An arginine projecting from a helix, one turn along from a tyrosine, was the landmark of this site on a DUF3310 domain-containing protein from Bifidobacterium. The binder was a nanobody, numbered sequentially along its chain. Nothing was measured in a laboratory: all structures and binding effects are computed predictions.

Target: MNKHWVNDPINSPDHYTRSHPGMECIDLTVDTSFCMGNAIKYLWRYHSKGRPVEDLEKARWYLCRCIERGERIAWTRQQRDMLSRLIGQAETVVDCPEYRVWRGIALGDLDSALYDLDQLIEQEENQ

Starting nanobody: QVQLVESGGGLVQAGGSLRLSCAASGISSSIDEMGWYRQAPGKERELVAGILISIDLEYYADSVKGRFTISRDNAKNTVYLQMNSLKPEDTAVYYCAADLRGFDSKRYWGQGTQVTVSS

A model of the two together, with the target as the first chain:
């Protein structure tokens, strides 16, 4: 909620979080299902906690639950604005996996998002 | 076979405007996304703007926000890029791109159109 929390100099300095400054994850997840909210949460933060592969595997687990339940997503106007920023930030290099995961989530094409999440996990494992 | 045809490039003075067009043809499945990318000499191709077609979600690179606007014409499978307040650093070849729906979809590219912004 509070931008001050994102910039906490004790535990989450800007340099180490790799979060999405200027945006709050809760504002995207609050109106989603439990499983989609958790998938987004772990995808949102995977750079910032020191265990990126573990966070992406958790995102994957929840995304699989969304698929099994046949979840469909309708975004609010605020959520659309946030997704637009996330996609624009992730597409710094043409055709990267993280961009494609966010795109799939935005489109509600969760099978494609899962495929690309597996590519992102493989990429992180090879670092 | 998918074909993307760009038009509207050219030479313009700094502060000026241009409008690029991209018409898609040969479409056998739904288009998930259309967008514009650019490449200056010696640099990698980079995002300019895109739109997720089914939900009309526009997105922009930070360097062009507020100056460029992407739009589309559903009846013609055409996207446009309105470029205002052009700067010399906007000089590049601009490429239209389209992604079709599907797991194994590939990004299709146009031939590119040169935009040159003089001081």
């Amino acid at each position: 909620m509070n931008k001050h929390w994102v910039n906490d100099p004790i535990n989450s300095p800007d340099h180490y979080t790799r979060s999405h400054p200027g945006m709050e994850c809760i504002d995207l997840t609050v109106d989603t299902s439990f499983c989609m909210g958790n998938a987004i949460k772990y995808l949102w933060r995977y750079h910032s906690k020191g265990r990126p592969v573990e966070d992406l595997e958790k995102a994957r687990w929840y995304l699989c639950r969304c698929i099994e339940r046949g979840e469909r997503i309708a975004w609010t106007r605020q959520q659309r604005d946030m997704l637009s920023r996330l996609i624009g930030q992730a597409e710094t290099v043409v055709d990267c996996p993280e961009y494609r995961v966010w795109r799939g989530i935005a489109l509600g094409d969760l099978d494609s998002a899962l495929y690309d999440l597996d590519q992102l996990i493989e990429q992180e494992e090879n670092q | 076979q998918v074909q993307l045809v760009e038009s509207g490039g050219g030479l313009v003075q700094a502060g000026g405007s241009l409008r690029l067009s991209c018409a898609a043809s040969g479409i056998s499945s739904s288009i998930d996304e259309m967008g514009w990318y650019r490449q200056a000499p010696g640099k990698e191709r980079e995002l300019v703007a895109g739109i997720l077609i089914s939900i009309d979600l526009e997105y922009y690179a930070d360097s062009v926000k507020g100056r460029f606007t992407i739009s589309r014409d559903n009846a013609k499978n055409t996207v446009y890029l309105q470029m205002n307040s052009l700067k010399p650093e906007d000089t590049a070849v601009y490429y239209c791109a389209a992604d079709l729906r599907g797991f194994d979809s590939k990004r299709y590219w146009g031939q590119g159109t040169q935009v040159t912004v003089s001081s």

That arginine was target R103, which formed salt bridges with binder E33 and D99, and the tyrosine was target Y99. Each trial was built on and compared with the best design so far, the incumbent. All substitutions were in the binder.

## Trial 1: Y59G and G102T

Y59G with G102T was predicted to impair binding severely, and no reliable complex emerged. In CDR2, Y59 had rested against target S84, I87 and Y99, hydrogen-bonding to the last, while G102 in CDR3 only grazed target S112. Removing the ring seems the likelier cause, though neither change was tested alone.

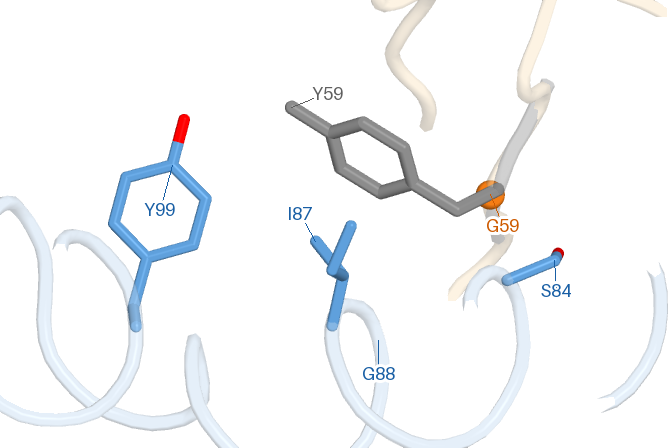
Y59G overlaid on the earlier pose, with the old side chain gray, the new residue orange and target S84, I87, G88 and Y99 blue. Dashes in these pictures mark polar contacts in a single prediction; some don't hold up in repeat predictions, and the text doesn't count them.

## Trial 2: I55Q

I55Q alone was predicted to impair binding greatly. The CDR2 isoleucine had touched target A106 and made a backbone hydrogen bond to target R80. With glutamine the placement was uncertain, perhaps because a polar amide suited this nonpolar spot poorly.

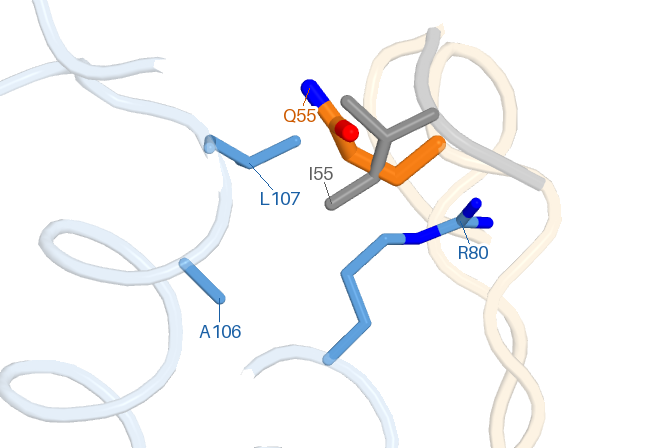
I55Q beside target R80, A106 and L107.

## Trial 3: L52F and I55L

Combining L52F and I55L in CDR2 was predicted to impair binding sharply, leaving no trustworthy pose. L52 had lain against target R103 and L107, near the contact of I55 with target A106. Both replacements were hydrophobic, so shape may have been the problem.

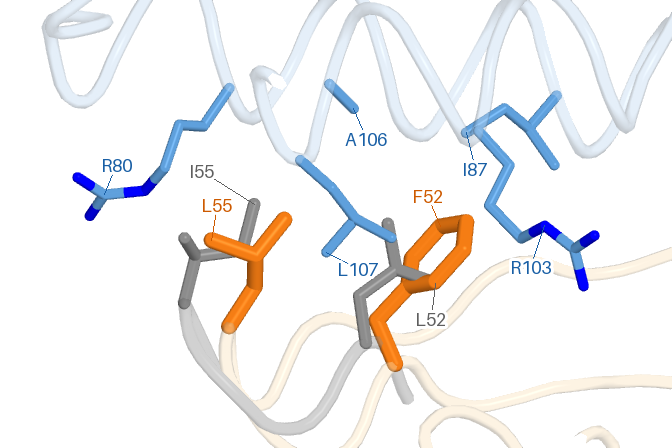
L52F and I55L among target R80, I87, R103, A106 and L107.

## Trial 4: I55Q and D99W

I55Q together with D99W was predicted to impair binding. Q55 kept the backbone bond to target R80 but touched target L107 in place of A106. In CDR3, W99 merely leaned on target R103, giving up the salt bridge, while binder R107 gained one with target D95. The contacts did not explain why this pair fared less badly than I55Q alone.

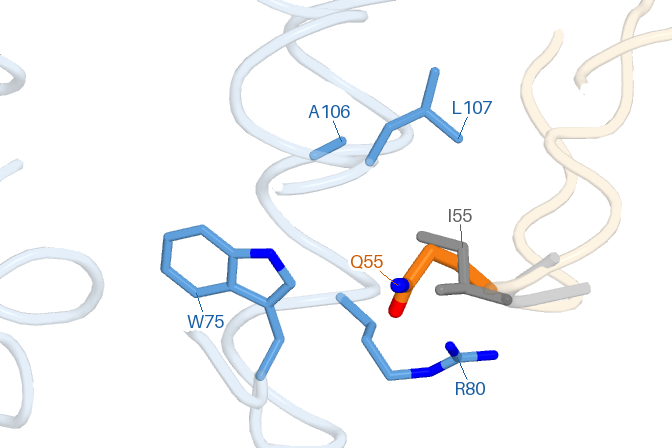
I55Q near target W75, R80, A106 and L107.

## Trial 5: Y59L and D99E

The pairing of Y59L and D99E was predicted to impair binding. L59 retained the tyrosine's packing but could not hydrogen-bond to target Y99, and binder D56 lost its backbone bond to target R80. E99 bridged to target R100 as well as R103, so the losses in CDR2 may have outweighed a useful charge interaction.

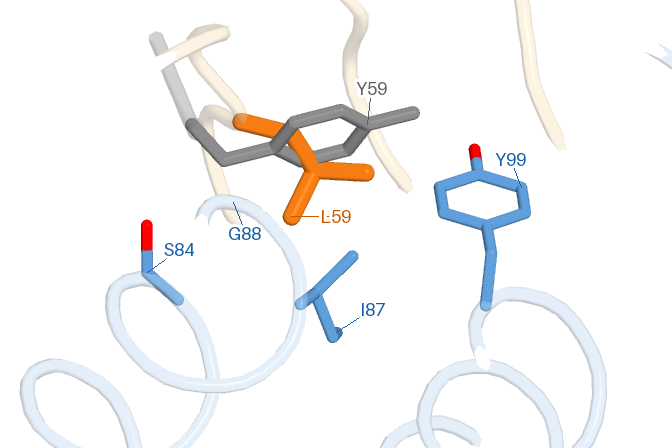
Y59L facing target S84, I87, G88 and Y99.

## Trial 6: I55L

On its own, I55L was predicted to impair binding heavily. Leucine touched target A106 and L107, but the backbone bond to target R80 disappeared. Farther away, binder E33 lost its hydrogen bond to target Y99, and framework Y37 and R45 left target V94. Moving a single branch point apparently shifted how the whole nanobody sat.

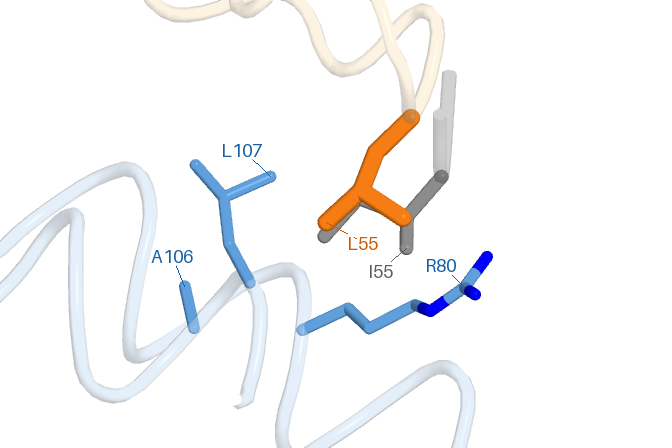
I55L alongside target R80, A106 and L107.

## Trial 7: E33W and S54W

E33W plus S54W was predicted to impair binding drastically, with no dependable docking. E33 in CDR1 had bonded to target Y99 and R103, whereas S54 in CDR2 only brushed target L107. Lost charge pairing, added bulk or both could have been responsible.

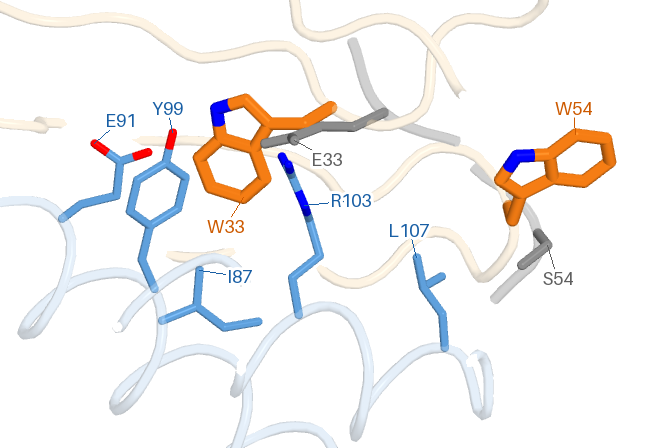
E33W and S54W with target I87, E91, Y99, R103 and L107.

## Trial 8: D56N and F103D

With D56N and F103D, the predicted impairment of binding was large and the pose unresolved. D56 had held target R80 through a backbone bond, which asparagine could in principle also make. F103 in CDR3 had covered target D111 and S112, so an aspartate there plausibly replaced packing with repulsion.

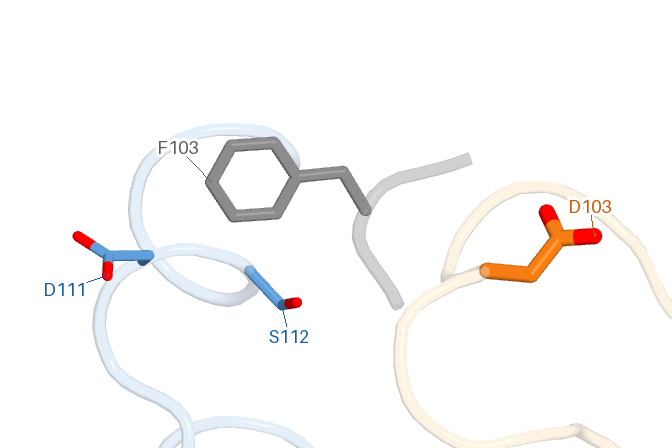
F103D superimposed on the earlier pose, by target D111 and S112.

## Trial 9: G102V and F103Y

G102V with F103Y was predicted to leave binding essentially unchanged. V102 settled against target S112, while Y103 made a backbone bond to that serine and touched target Y115 instead of D111. This part of CDR3 seemed to tolerate extra bulk without benefiting, and the starting design remained the incumbent.

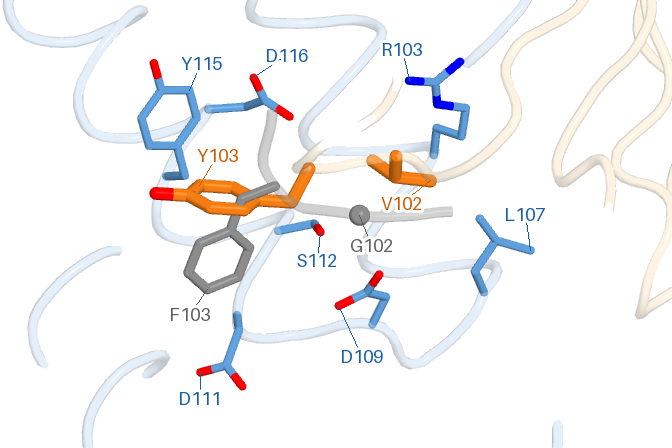
F103Y and G102V near target residues including D111, S112 and Y115.

## Trial 10: L57R

L57R was predicted to impair binding profoundly. The CDR2 leucine had nestled against target R80 and S84. The variant had no convincing pose, possibly because it put a long, positive side chain beside the target's arginine.

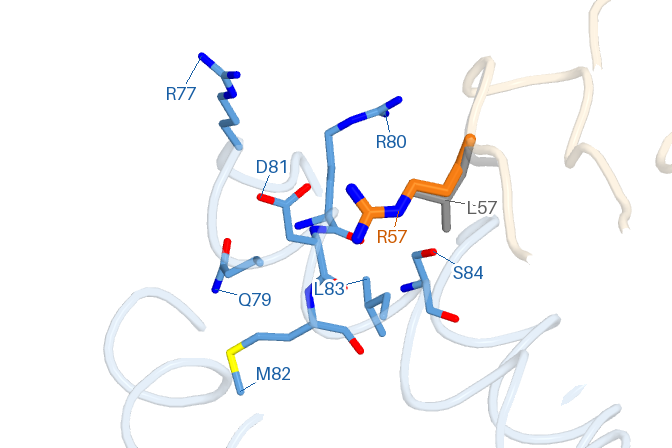
L57R laid onto the earlier pose, near target R77, R80, D81 and S84.

## Trial 11: D32Y and Y59Q

Together, D32Y and Y59Q were predicted to impair binding markedly, and the nanobody's position became uncertain. D32 in CDR1 had touched target L107 while lying near the like-charged target D109. Any relief from removing that charge may have been swamped by the added bulk or the loss of the Y59 ring.

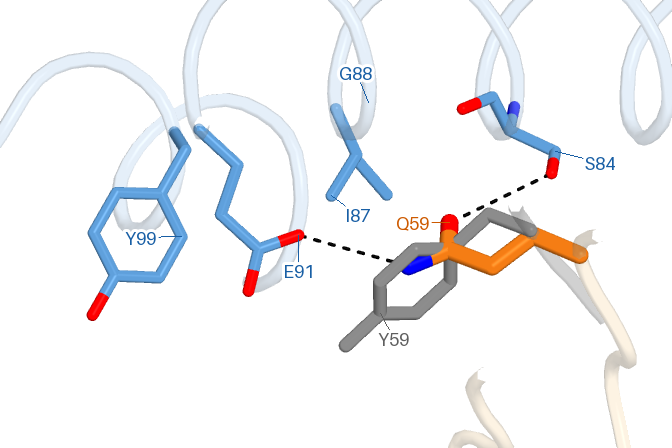
Y59Q opposite target S84, I87, G88, E91 and Y99.

## Trial 12: L57W

L57W was predicted to impair binding severely, yielding no credible complex. Tryptophan is uncharged, so its failure alongside arginine's suggested that the space by target R80 and S84 suited a side chain of leucine's size.

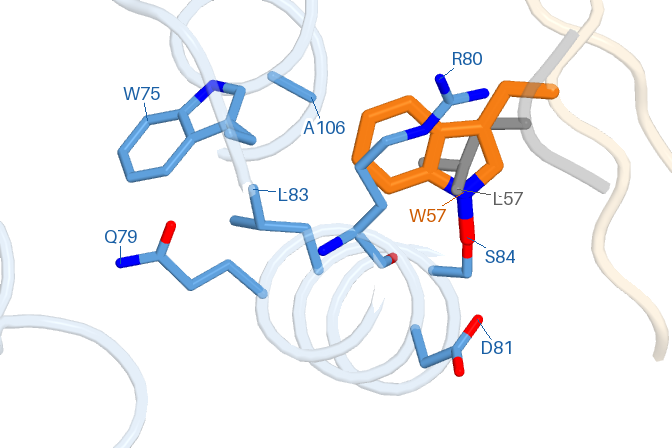
L57W amid target W75, R80, L83 and S84.

## Trial 13: R101K and D104S

R101K and D104S were jointly predicted to improve binding, and the variant became the incumbent. Neither CDR3 position touched the target consistently before or after, so contacts offered no explanation. An effect on loop shape or overall charge was possible.

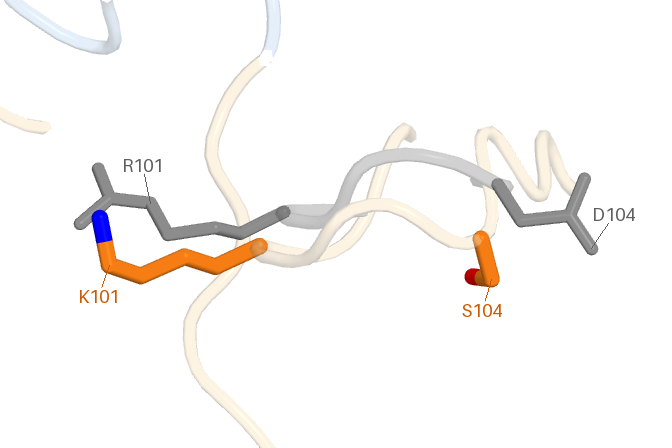
R101K and D104S, with no target residue near enough to draw.

## Trial 14: L52Q and F103H

L52Q combined with F103H was predicted to impair binding greatly, with no settled pose. Both made a hydrophobic contact more polar: L52 had met target R103 and L107, and binder F103 had met target D111 and S112. Their individual costs could not be separated.

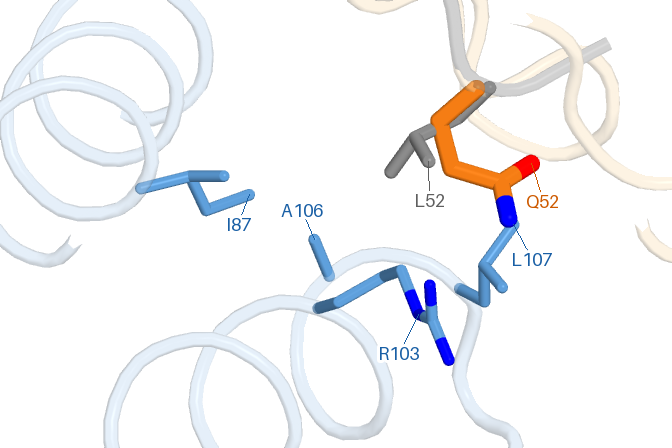
L52Q placed on the earlier pose, among target I87, R103, A106 and L107.

## Trial 15: D32E and L52M

D32E with L52M was predicted to impair binding. E32 still touched target L107 and no longer sat close to target D109, while M52 kept leucine's partners and added target I87. The contacts looked no poorer, leaving the result unexplained, although methionine's flexibility may have carried a cost.

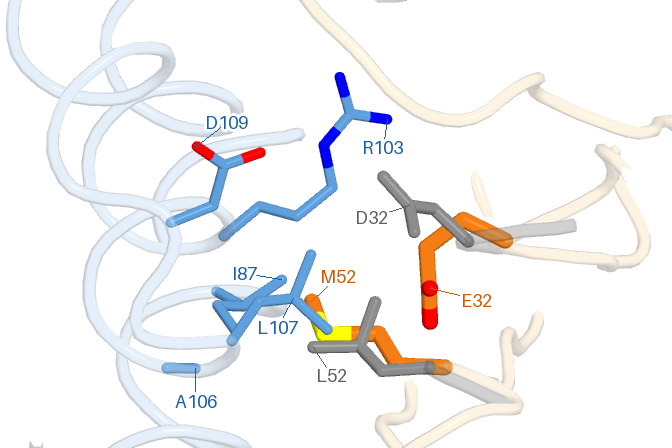
L52M and D32E with target I87, R103, L107 and D109.

## Trial 16: D32E and D99E

Pairing D32E with D99E was predicted to improve binding, and both passed into the incumbent. E32 stayed on target L107 while avoiding target D109, and the longer E99 reached target R100 without giving up R103. Each had appeared earlier in a losing pair, which cast suspicion on their former partners, L52M and Y59L. Neither could claim this gain alone.

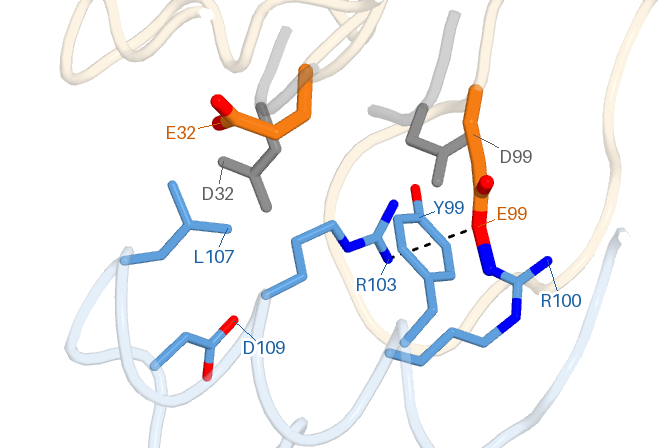
D99E and D32E beside target Y99, R100, R103, L107 and D109.

## Trial 17: E33D

E33D was predicted to improve binding and joined the incumbent. Aspartate preserved the hydrogen bond to target Y99 and the salt bridge to target R103, but now packed against the arginine rather than the tyrosine. The shorter acid probably fitted better, even though binder W109 left target V94 and binder E99 came near the like-charged target D95.

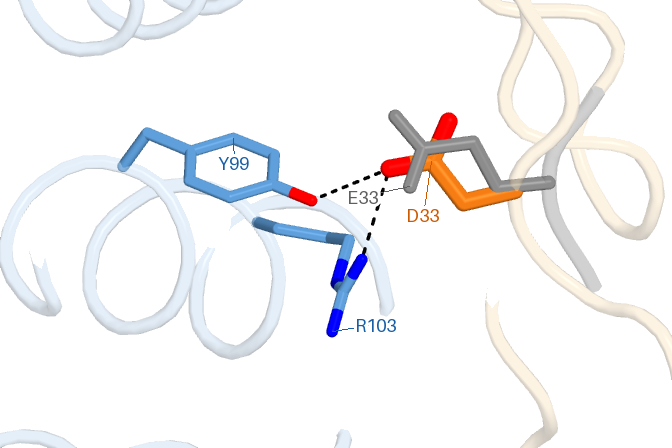
E33D next to target Y99 and R103.

## Trial 18: L57Y and R107W

L57Y plus R107W was predicted to impair binding sharply, and no reliable arrangement was found. Tyrosine put another large side chain where L57 had met target R80 and S84. In CDR3, tryptophan removed the salt bridge from R107 to target E91, along with the arginine that hydrogen-bonded to target Y99. Either change might have sufficed.

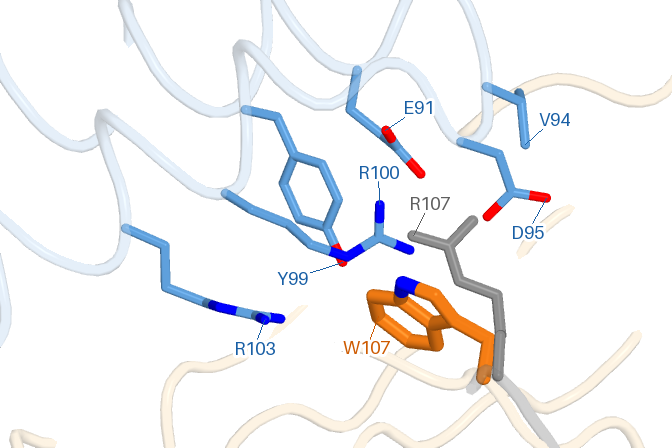
R107W overlaid on the earlier pose, near target E91, D95, Y99 and R100.

## What the predictions favored

The best design came from trial 17 and carried D32E, E33D, D99E, R101K and D104S. Its interface was modelled with confidence, and it was predicted to bind far better than the start.

Final nanobody: QVQLVESGGGLVQAGGSLRLSCAASGISSSIEDMGWYRQAPGKERELVAGILISIDLEYYADSVKGRFTISRDNAKNTVYLQMNSLKPEDTAVYYCAAELKGFSSKRYWGQGTQVTVSS

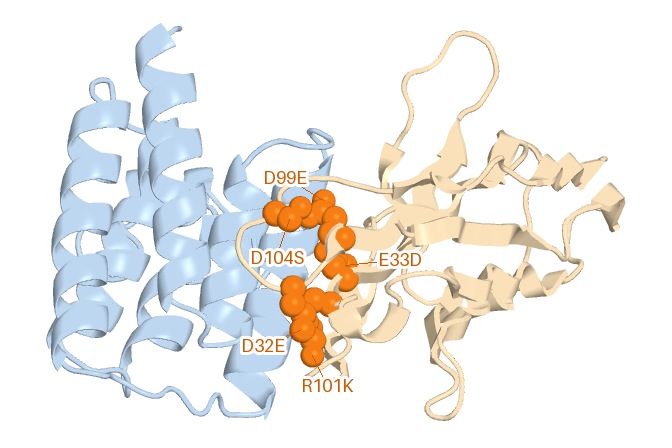
The final complex, with the target pale blue, the binder pale orange and side chains differing from the start as orange spheres.

The predictions favored acids of the right length around target Y99, R100 and R103: a short one at binder position 33 and a longer one at 99. Glutamate at binder 32 kept clear of target D109, and binder R107 and Y37 supplied polar partners for target E91.

Along target R80, S84, I87, A106 and L107, they favored the original CDR2 side chains, L52, I55, L57 and Y59, with backbone hydrogen bonds anchoring the loop. An aromatic ring at binder 103, phenylalanine or tyrosine, suited the surface around target S112.

The changes to avoid were reshaping I55, even to leucine, and enlarging L57. Variants that replaced L52 or Y59, or removed the charge at binder 33, 99 or 107, were also predicted to bind worse, though each carried another substitution that could share the blame.